# Antibody recognition of a haptophyte 4a-hydroxytetrahydrobiopterin dehydratase

The target is 4a-hydroxytetrahydrobiopterin dehydratase from Haptophyta.

Target sequence (residues unprefixed): MPALPRWQLSEDNKLIRTRFVARDWAAAMRFFNGVSAIAEAEGHHPDLHLTNFREVSVELSTHAIGGLSLPDLVLAAKIDAIDVPLSAKWLKSPEGQPYASTPKTACPAAAD

Starting Fv (heavy H: and light L: chains, each numbered sequentially): VH: QVQLQQSGPGLVKPSGTLSLTCAVSGASITSGLYWSWVRQSPGRGLEWIGGILLFRITHYSPSLKSRVTMSVDQPKNQFSLHLTSVTAADTAVYYCARSFLSDDYWGQGTLVTVSS VL: DIQLTQSPSSLSVSVGDRVTITCRASQAISKYFAWYQQKPGKAPKLLLYAIDNLQSGVPSRFSGSGSGTDFTLTISSLQPEDFATYYCQHHFSIVFFGGGTKVEIK

Every structure and binding outcome described here is computed rather than measured.

## 1. H:L53F + H:R56E + H:H59Q + H:S102P

In CDR-H2, H:Leu53 touches Ser69, Leu70 and Leu73, H:Arg56 meets Leu9, and H:His59 hydrogen-bonds to the Leu68 backbone. H:Ser102 grazes Ala109 and Asp112. The variant is predicted to be very harmful. No reliable pose emerges to explain why.

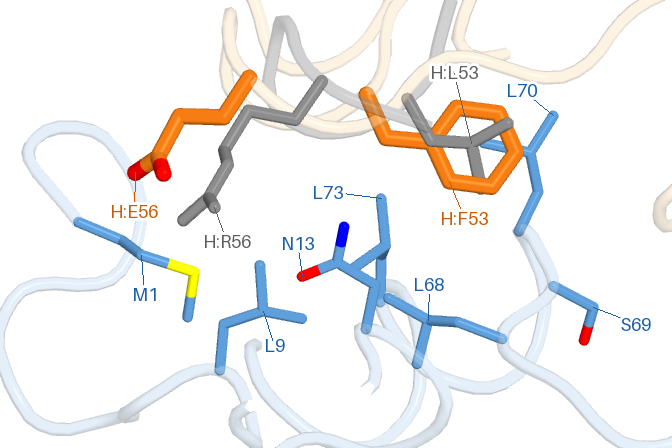
H:L53F + H:R56E near Leu9, Leu70 and Leu73, with old side chains gray, new ones orange and target residues blue. In every panel, a dashed line is a polar contact in that particular model; the description keeps to bonds found in a majority of the models.

## 2. H:T30F + H:L101E

H:Thr30 in CDR-H1 touches Pro2, and H:Leu101 in CDR-H3 touches Ala110. Predicted to be helpful, this variant becomes the current lead. H:Phe30 adds a backbone hydrogen bond with Ala3, and H:Glu101 forms a salt bridge with Lys78. Either could explain the gain.

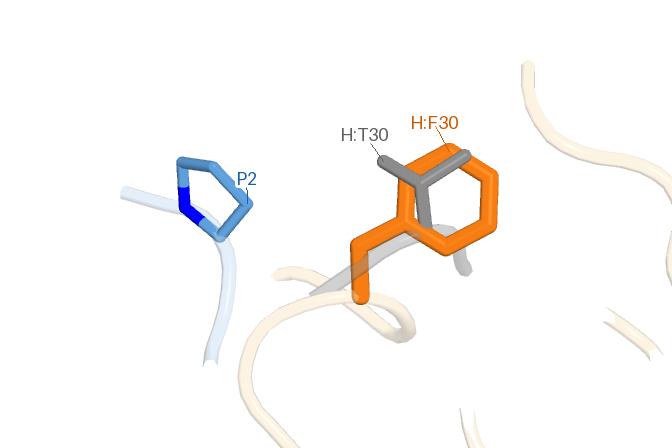
H:T30F beside Pro2.

## 3. H:Y34E + H:F55L + L:F92V

H:Tyr34 contacts Leu70, H:Phe55 contacts Leu9, Ile16 and Leu73, and L:Phe92 in CDR-L3 spans Thr62 and Pro71. The predicted effect is very harmful. H:Leu55 disengages, L:Val92 loses Thr62, and H:Glu34 sits against Leu70. Reduced packing and a charge beside leucine are plausible costs.

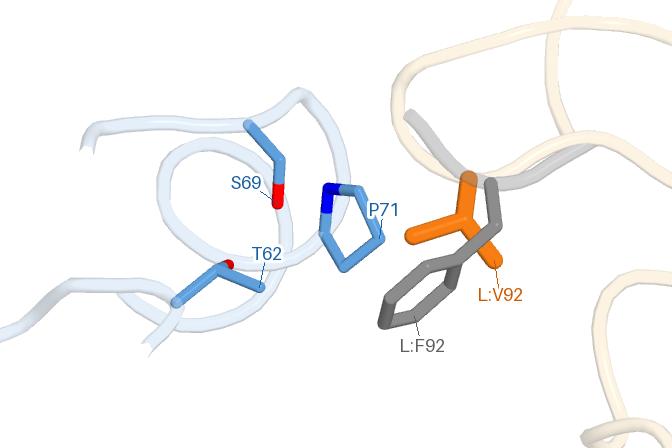
L:F92V with Thr62, Ser69 and Pro71.

## 4. H:S31N + H:L53V + H:F55W + L:F92L

H:Ser31 grazes Met1 and Ala3, H:Leu53 touches Ser69, Leu70 and Leu73, and both phenylalanines pack as above. This set is predicted to be very harmful. H:Val53 loses Ser69, L:Leu92 loses Thr62, and H:Trp55 merely brushes Pro2, perhaps too bulky for the phenylalanine's place.

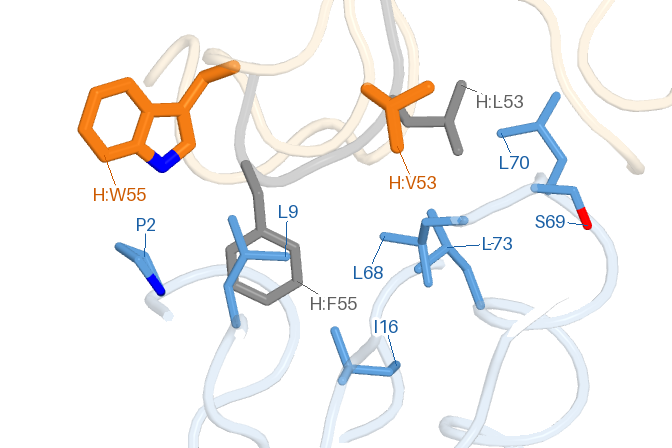
H:L53V + H:F55W with Pro2, Leu9, Ile16, Ser69 and Leu73.

## 5. H:F30Y + H:F55T + H:F100W

H:Phe30 engages Pro2 and Ala3, H:Phe55 the Leu9 patch, and H:Phe100 the helical Leu70 and Val74. The combination is predicted to be harmful. H:Tyr30 and H:Trp100 keep their partners, so suspicion falls on small, polar H:Thr55, which makes no lasting contact.

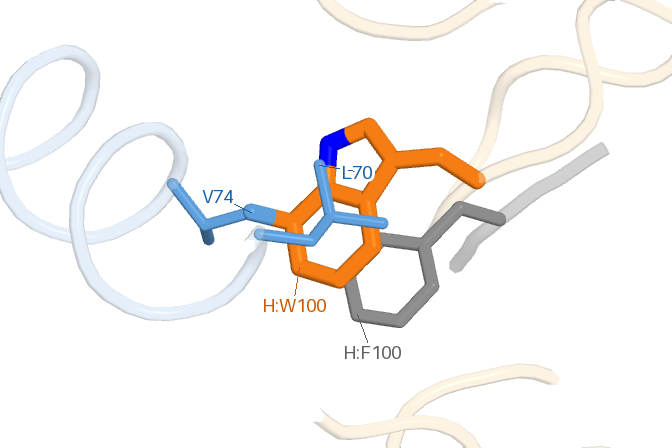
H:F100W against Leu70 and Val74.

## 6. H:S31Y + H:L33Y + H:L54I + L:K31L

H:Ser31 skims the target's N-terminus, H:Leu33 touches Leu4, Leu73 and Val74, H:Leu54 touches Ala3 and Leu4, and L:Lys31 in CDR-L1 pairs with Glu42. The changes are predicted to be very harmful. H:Tyr33 reaches only Ala3, H:Ile54 shifts to Leu73, and the salt bridge disappears, apparently outweighing H:Tyr31's new contact with Pro2.

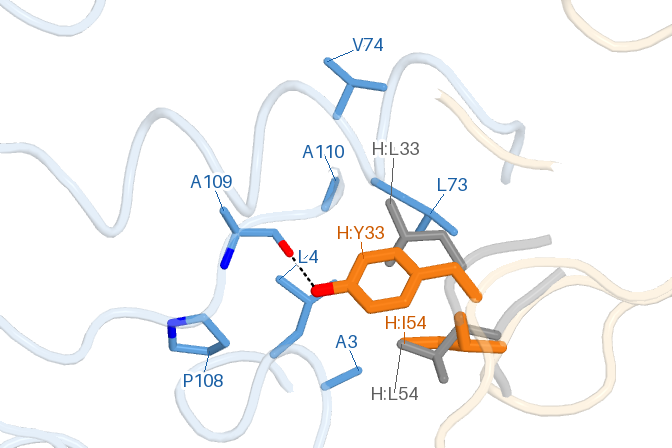
H:L33Y + H:L54I with Ala3, Leu4, Leu73 and Val74.

## 7. H:L54F + H:R56M + L:I94T

H:Leu54 in CDR-H2 rests on Ala3 and Leu4, while H:Arg56 and L:Ile94 have no stable partners. The variant is predicted to be helpful and takes over as the current lead. H:Phe54 nestles among Leu4, Trp7, Leu9, Ile16, Leu68 and Leu73, H:Met56 reaches Leu9, and L:Thr94 stays unengaged. The ring plausibly fills a hydrophobic hollow, although its contribution is not isolated.

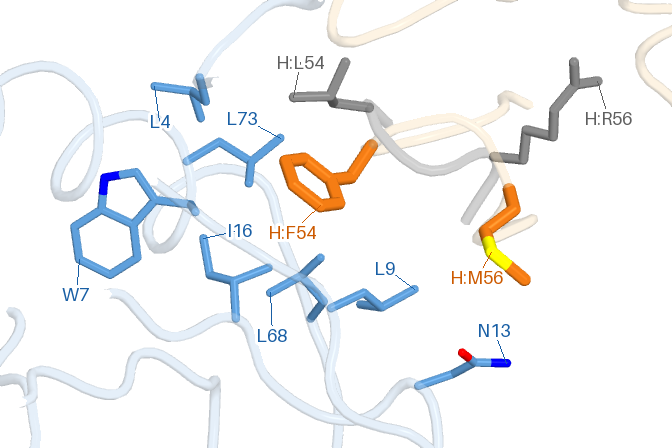
H:L54F + H:R56M among Leu4, Trp7, Leu9, Ile16, Leu68 and Leu73.

## 8. H:F30T + H:L33V + H:M56V + H:F100L

H:Phe30 engages Pro2 and Ala3, while H:Leu33 touches Ala3, Leu4 and Leu73. H:Met56 meets Leu9, and H:Phe100 covers Leu70, Leu73 and Val74. Together the substitutions are predicted to be helpful, and all enter the current lead. H:Thr30 only grazes Ala3, H:Val33 trades Ala3 for Met1, and H:Val56 and H:Leu100 keep their partners. Smaller side chains may let the loops settle, since H:Tyr34 and H:Leu53 regain Leu70.

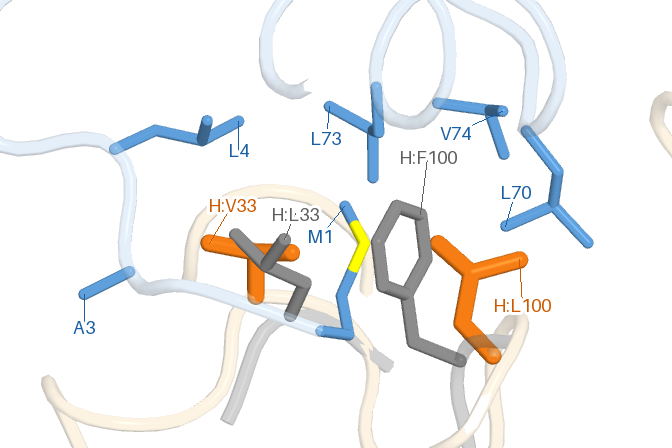
H:F100L + H:L33V with Met1, Leu4, Leu70, Leu73 and Val74.

## 9. H:V33P + H:Y34H + H:S102D + L:Y32R

H:Val33 touches Met1, Leu4 and Leu73, H:Tyr34 touches Leu70, and H:Ser102 hydrogen-bonds to the Met1 backbone. L:Tyr32 hydrogen-bonds to Glu42 and covers Pro71 and Val74. The result is predicted to be very harmful. H:Pro33 loses Leu4, L:Arg32 loses Val74, and neighboring L:Lys31 releases Glu42, suggesting disruption in both chains.

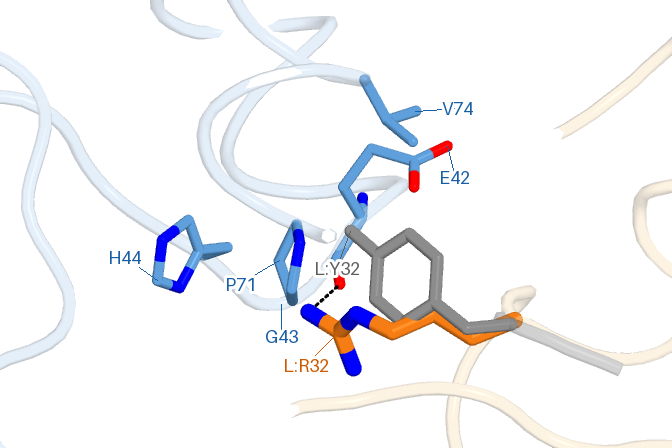
L:Y32R near Glu42, Pro71 and Val74.

## 10. H:Y34V + H:E101M + L:F92Y

H:Tyr34 meets Leu70, and H:Glu101 now lies against Met1 and Val74. L:Phe92 spans Thr62 and Pro71, with a backbone hydrogen bond to Leu70. Replacing them is predicted to be very harmful. H:Met101 trades Met1 for Glu42 and Pro71. L:Tyr92 keeps Thr62 and gains Ala64 but loses Pro71 and the hydrogen bond, possibly displaced by its hydroxyl.

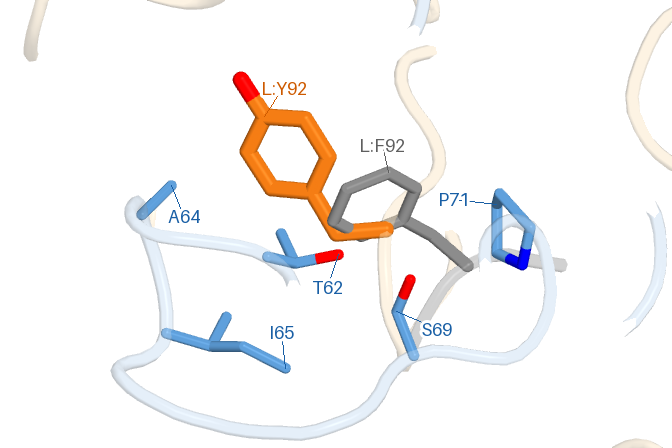
L:F92Y with Thr62, Ala64 and Pro71.

## 11. H:V33P + H:L100F + H:S102A + L:Y32F

H:Val33 and H:Leu100 flank Leu73, while H:Ser102 and L:Tyr32 hydrogen-bond to Met1 and Glu42, respectively. This variant is predicted to be very harmful. Packing largely survives, but removing the hydroxyls eliminates both bonds, a likely cost. Proline may also constrain CDR-H1.

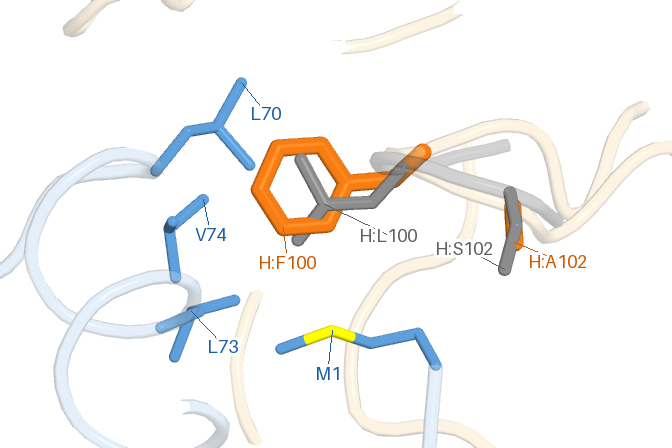
H:L100F + H:S102A with Met1, Leu70, Leu73 and Val74.

## 12. H:V33L + H:V56R + H:E101L

H:Val33 contacts Met1, Leu4 and Leu73, H:Val56 contacts Leu9, and H:Glu101 contacts Met1 and Val74. Changing all three is predicted to be very harmful. H:Leu33 keeps its partners and H:Arg56 adds hydrogen bonds to Ser10 and Asn13, but H:Leu101 nearly disengages, and H:Tyr34 and H:Leu53 leave Leu70. The new bonds seem not to repay the lost packing.

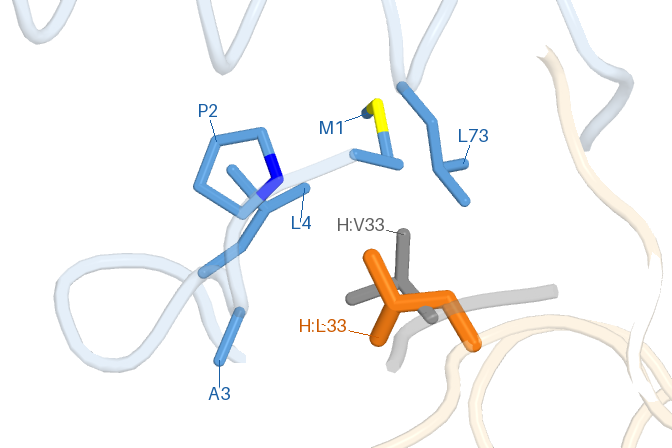
H:V33L near Met1, Leu4 and Leu73.

## 13. H:F54W + H:L100F + L:K31R

H:Phe54 sits among Leu4, Trp7, Gln8, Leu9 and Ile16, H:Leu100 covers the Leu70 helix, and L:Lys31 pairs with Glu42. Enlarging them is predicted to be very harmful. Both rings remain packed, but L:Arg31 loses Glu42 while staying near Lys78, which may leave repulsion uncompensated.

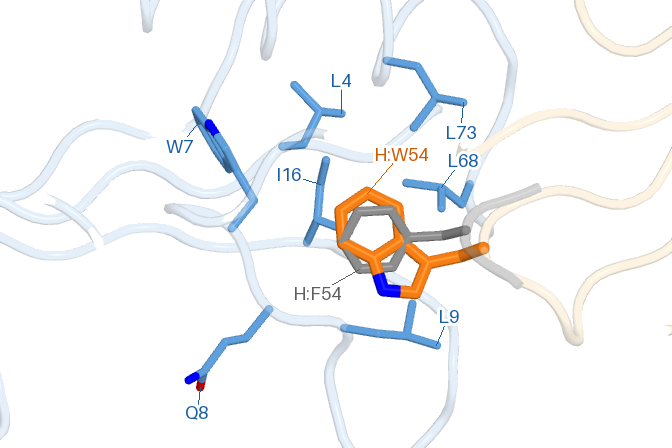
H:F54W among Leu4, Trp7, Leu9 and Ile16.

## 14. H:T30N + L:F92L

H:Thr30 grazes Ala3, and L:Phe92 bridges Thr62 and Pro71. The pair is predicted to be harmful. H:Asn30 remains marginal, whereas L:Leu92 loses Thr62 and the L:Lys31 salt bridge breaks, pointing toward the light chain.

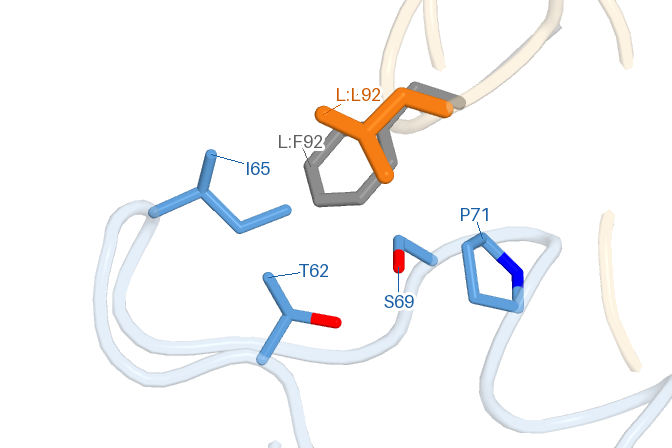
L:F92L beside Thr62 and Pro71.

## 15. H:F54I + L:S93W

H:Phe54 occupies the hollow beside Trp7, and L:Ser93 touches Ile65. These substitutions are predicted to be very harmful. The complex cannot be modelled confidently, so lost aromatic packing or crowding at Ile65 remains conjecture.

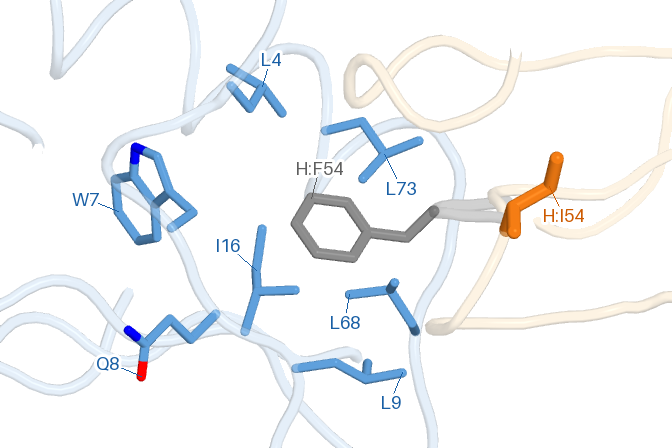
H:F54I laid onto the earlier design's pose, with Leu4, Trp7, Leu9 and Ile16.

## 16. H:S31Y + L:V95F

H:Ser31 brushes Ala3, and L:Val95 in CDR-L3 brushes Leu70. Introducing rings here is predicted to be very harmful. L:Phe95 settles against Leu70, but H:Val33 loses Leu4 and Leu73, and H:Glu101 approaches like-charged Glu42. The added bulk may shift the antibody.

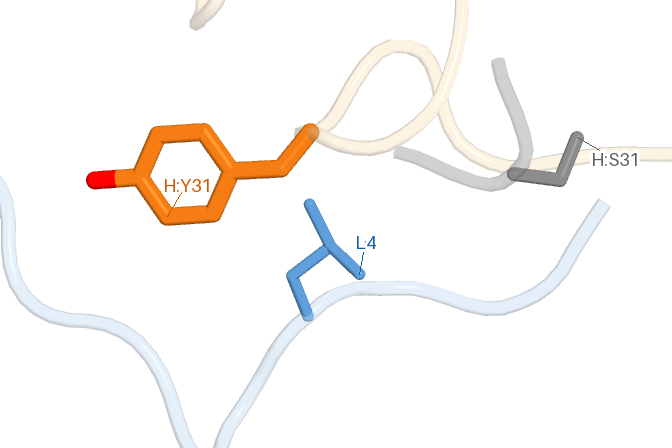
H:S31Y near Leu4, with the old binder laid onto the new pose.

## 17. H:V33R + L:S30N + L:K31L + L:F92R

H:Val33 touches Met1, Leu4 and Leu73, L:Ser30 lacks a steady partner, L:Lys31 pairs with Glu42, and L:Phe92 spans Thr62 and Pro71. The set is predicted to be harmful. H:Arg33 and L:Asn30 hydrogen-bond to the Met1 and Glu42 backbones, respectively. This probably fails to offset losing the salt bridge and these positions' contacts with Leu4, Leu73 and Thr62.

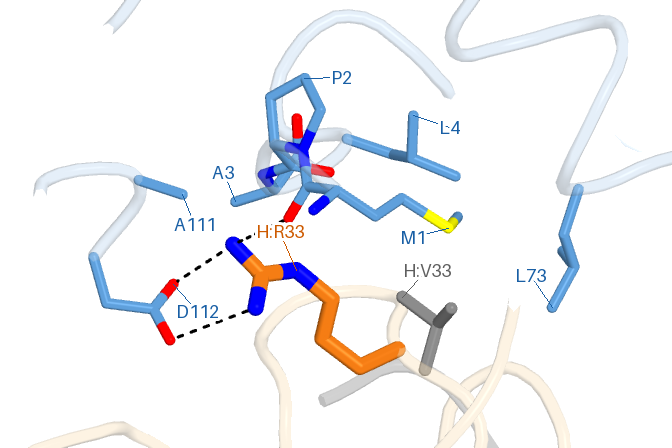
H:V33R with Met1, Pro2, Ala3, Leu4 and Leu73.

## What the target wants

Variant 8 is the best design and is predicted to be far better than the start. It carries H:L33V + H:L54F + H:R56V + H:F100L + H:L101E + L:I94T.

Final sequences: VH: QVQLQQSGPGLVKPSGTLSLTCAVSGASITSGVYWSWVRQSPGRGLEWIGGILFFVITHYSPSLKSRVTMSVDQPKNQFSLHLTSVTAADTAVYYCARSLESDDYWGQGTLVTVSS VL: DIQLTQSPSSLSVSVGDRVTITCRASQAISKYFAWYQQKPGKAPKLLLYAIDNLQSGVPSRFSGSGSGTDFTLTISSLQPEDFATYYCQHHFSTVFFGGGTKVEIK

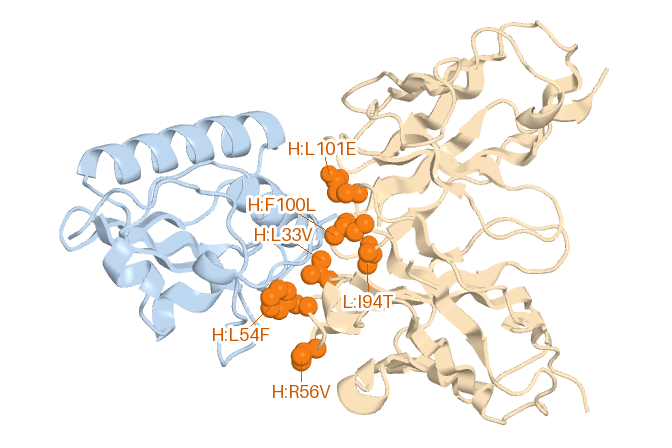
The final complex, with the target pale blue, the binder pale orange and side chains differing from the start as orange spheres.

The predictions favor a closely fitted hydrophobic center. H:Phe54 fills the hollow beside Trp7, H:Val56 and H:Ile57 cover Leu9, and aliphatic H:Val33, H:Leu53 and H:Leu100 join H:Tyr34 along the Leu70 helix. L:Phe92 is the only residue tried at its position that reaches both Thr62 and Pro71.

Around this center they favor polar partners: L:Lys31 and L:Tyr32 for Glu42, H:His59 for the Leu68 backbone, and H:Ser102 and H:Asp103 for the Met1 backbone.

They disfavor placing charges against the leucines, removing hydrogen-bonding hydroxyls, replacing H:Phe55 or H:Glu101, and enlarging H:Ser31. Because every variant combines substitutions, each single-position preference remains an inference.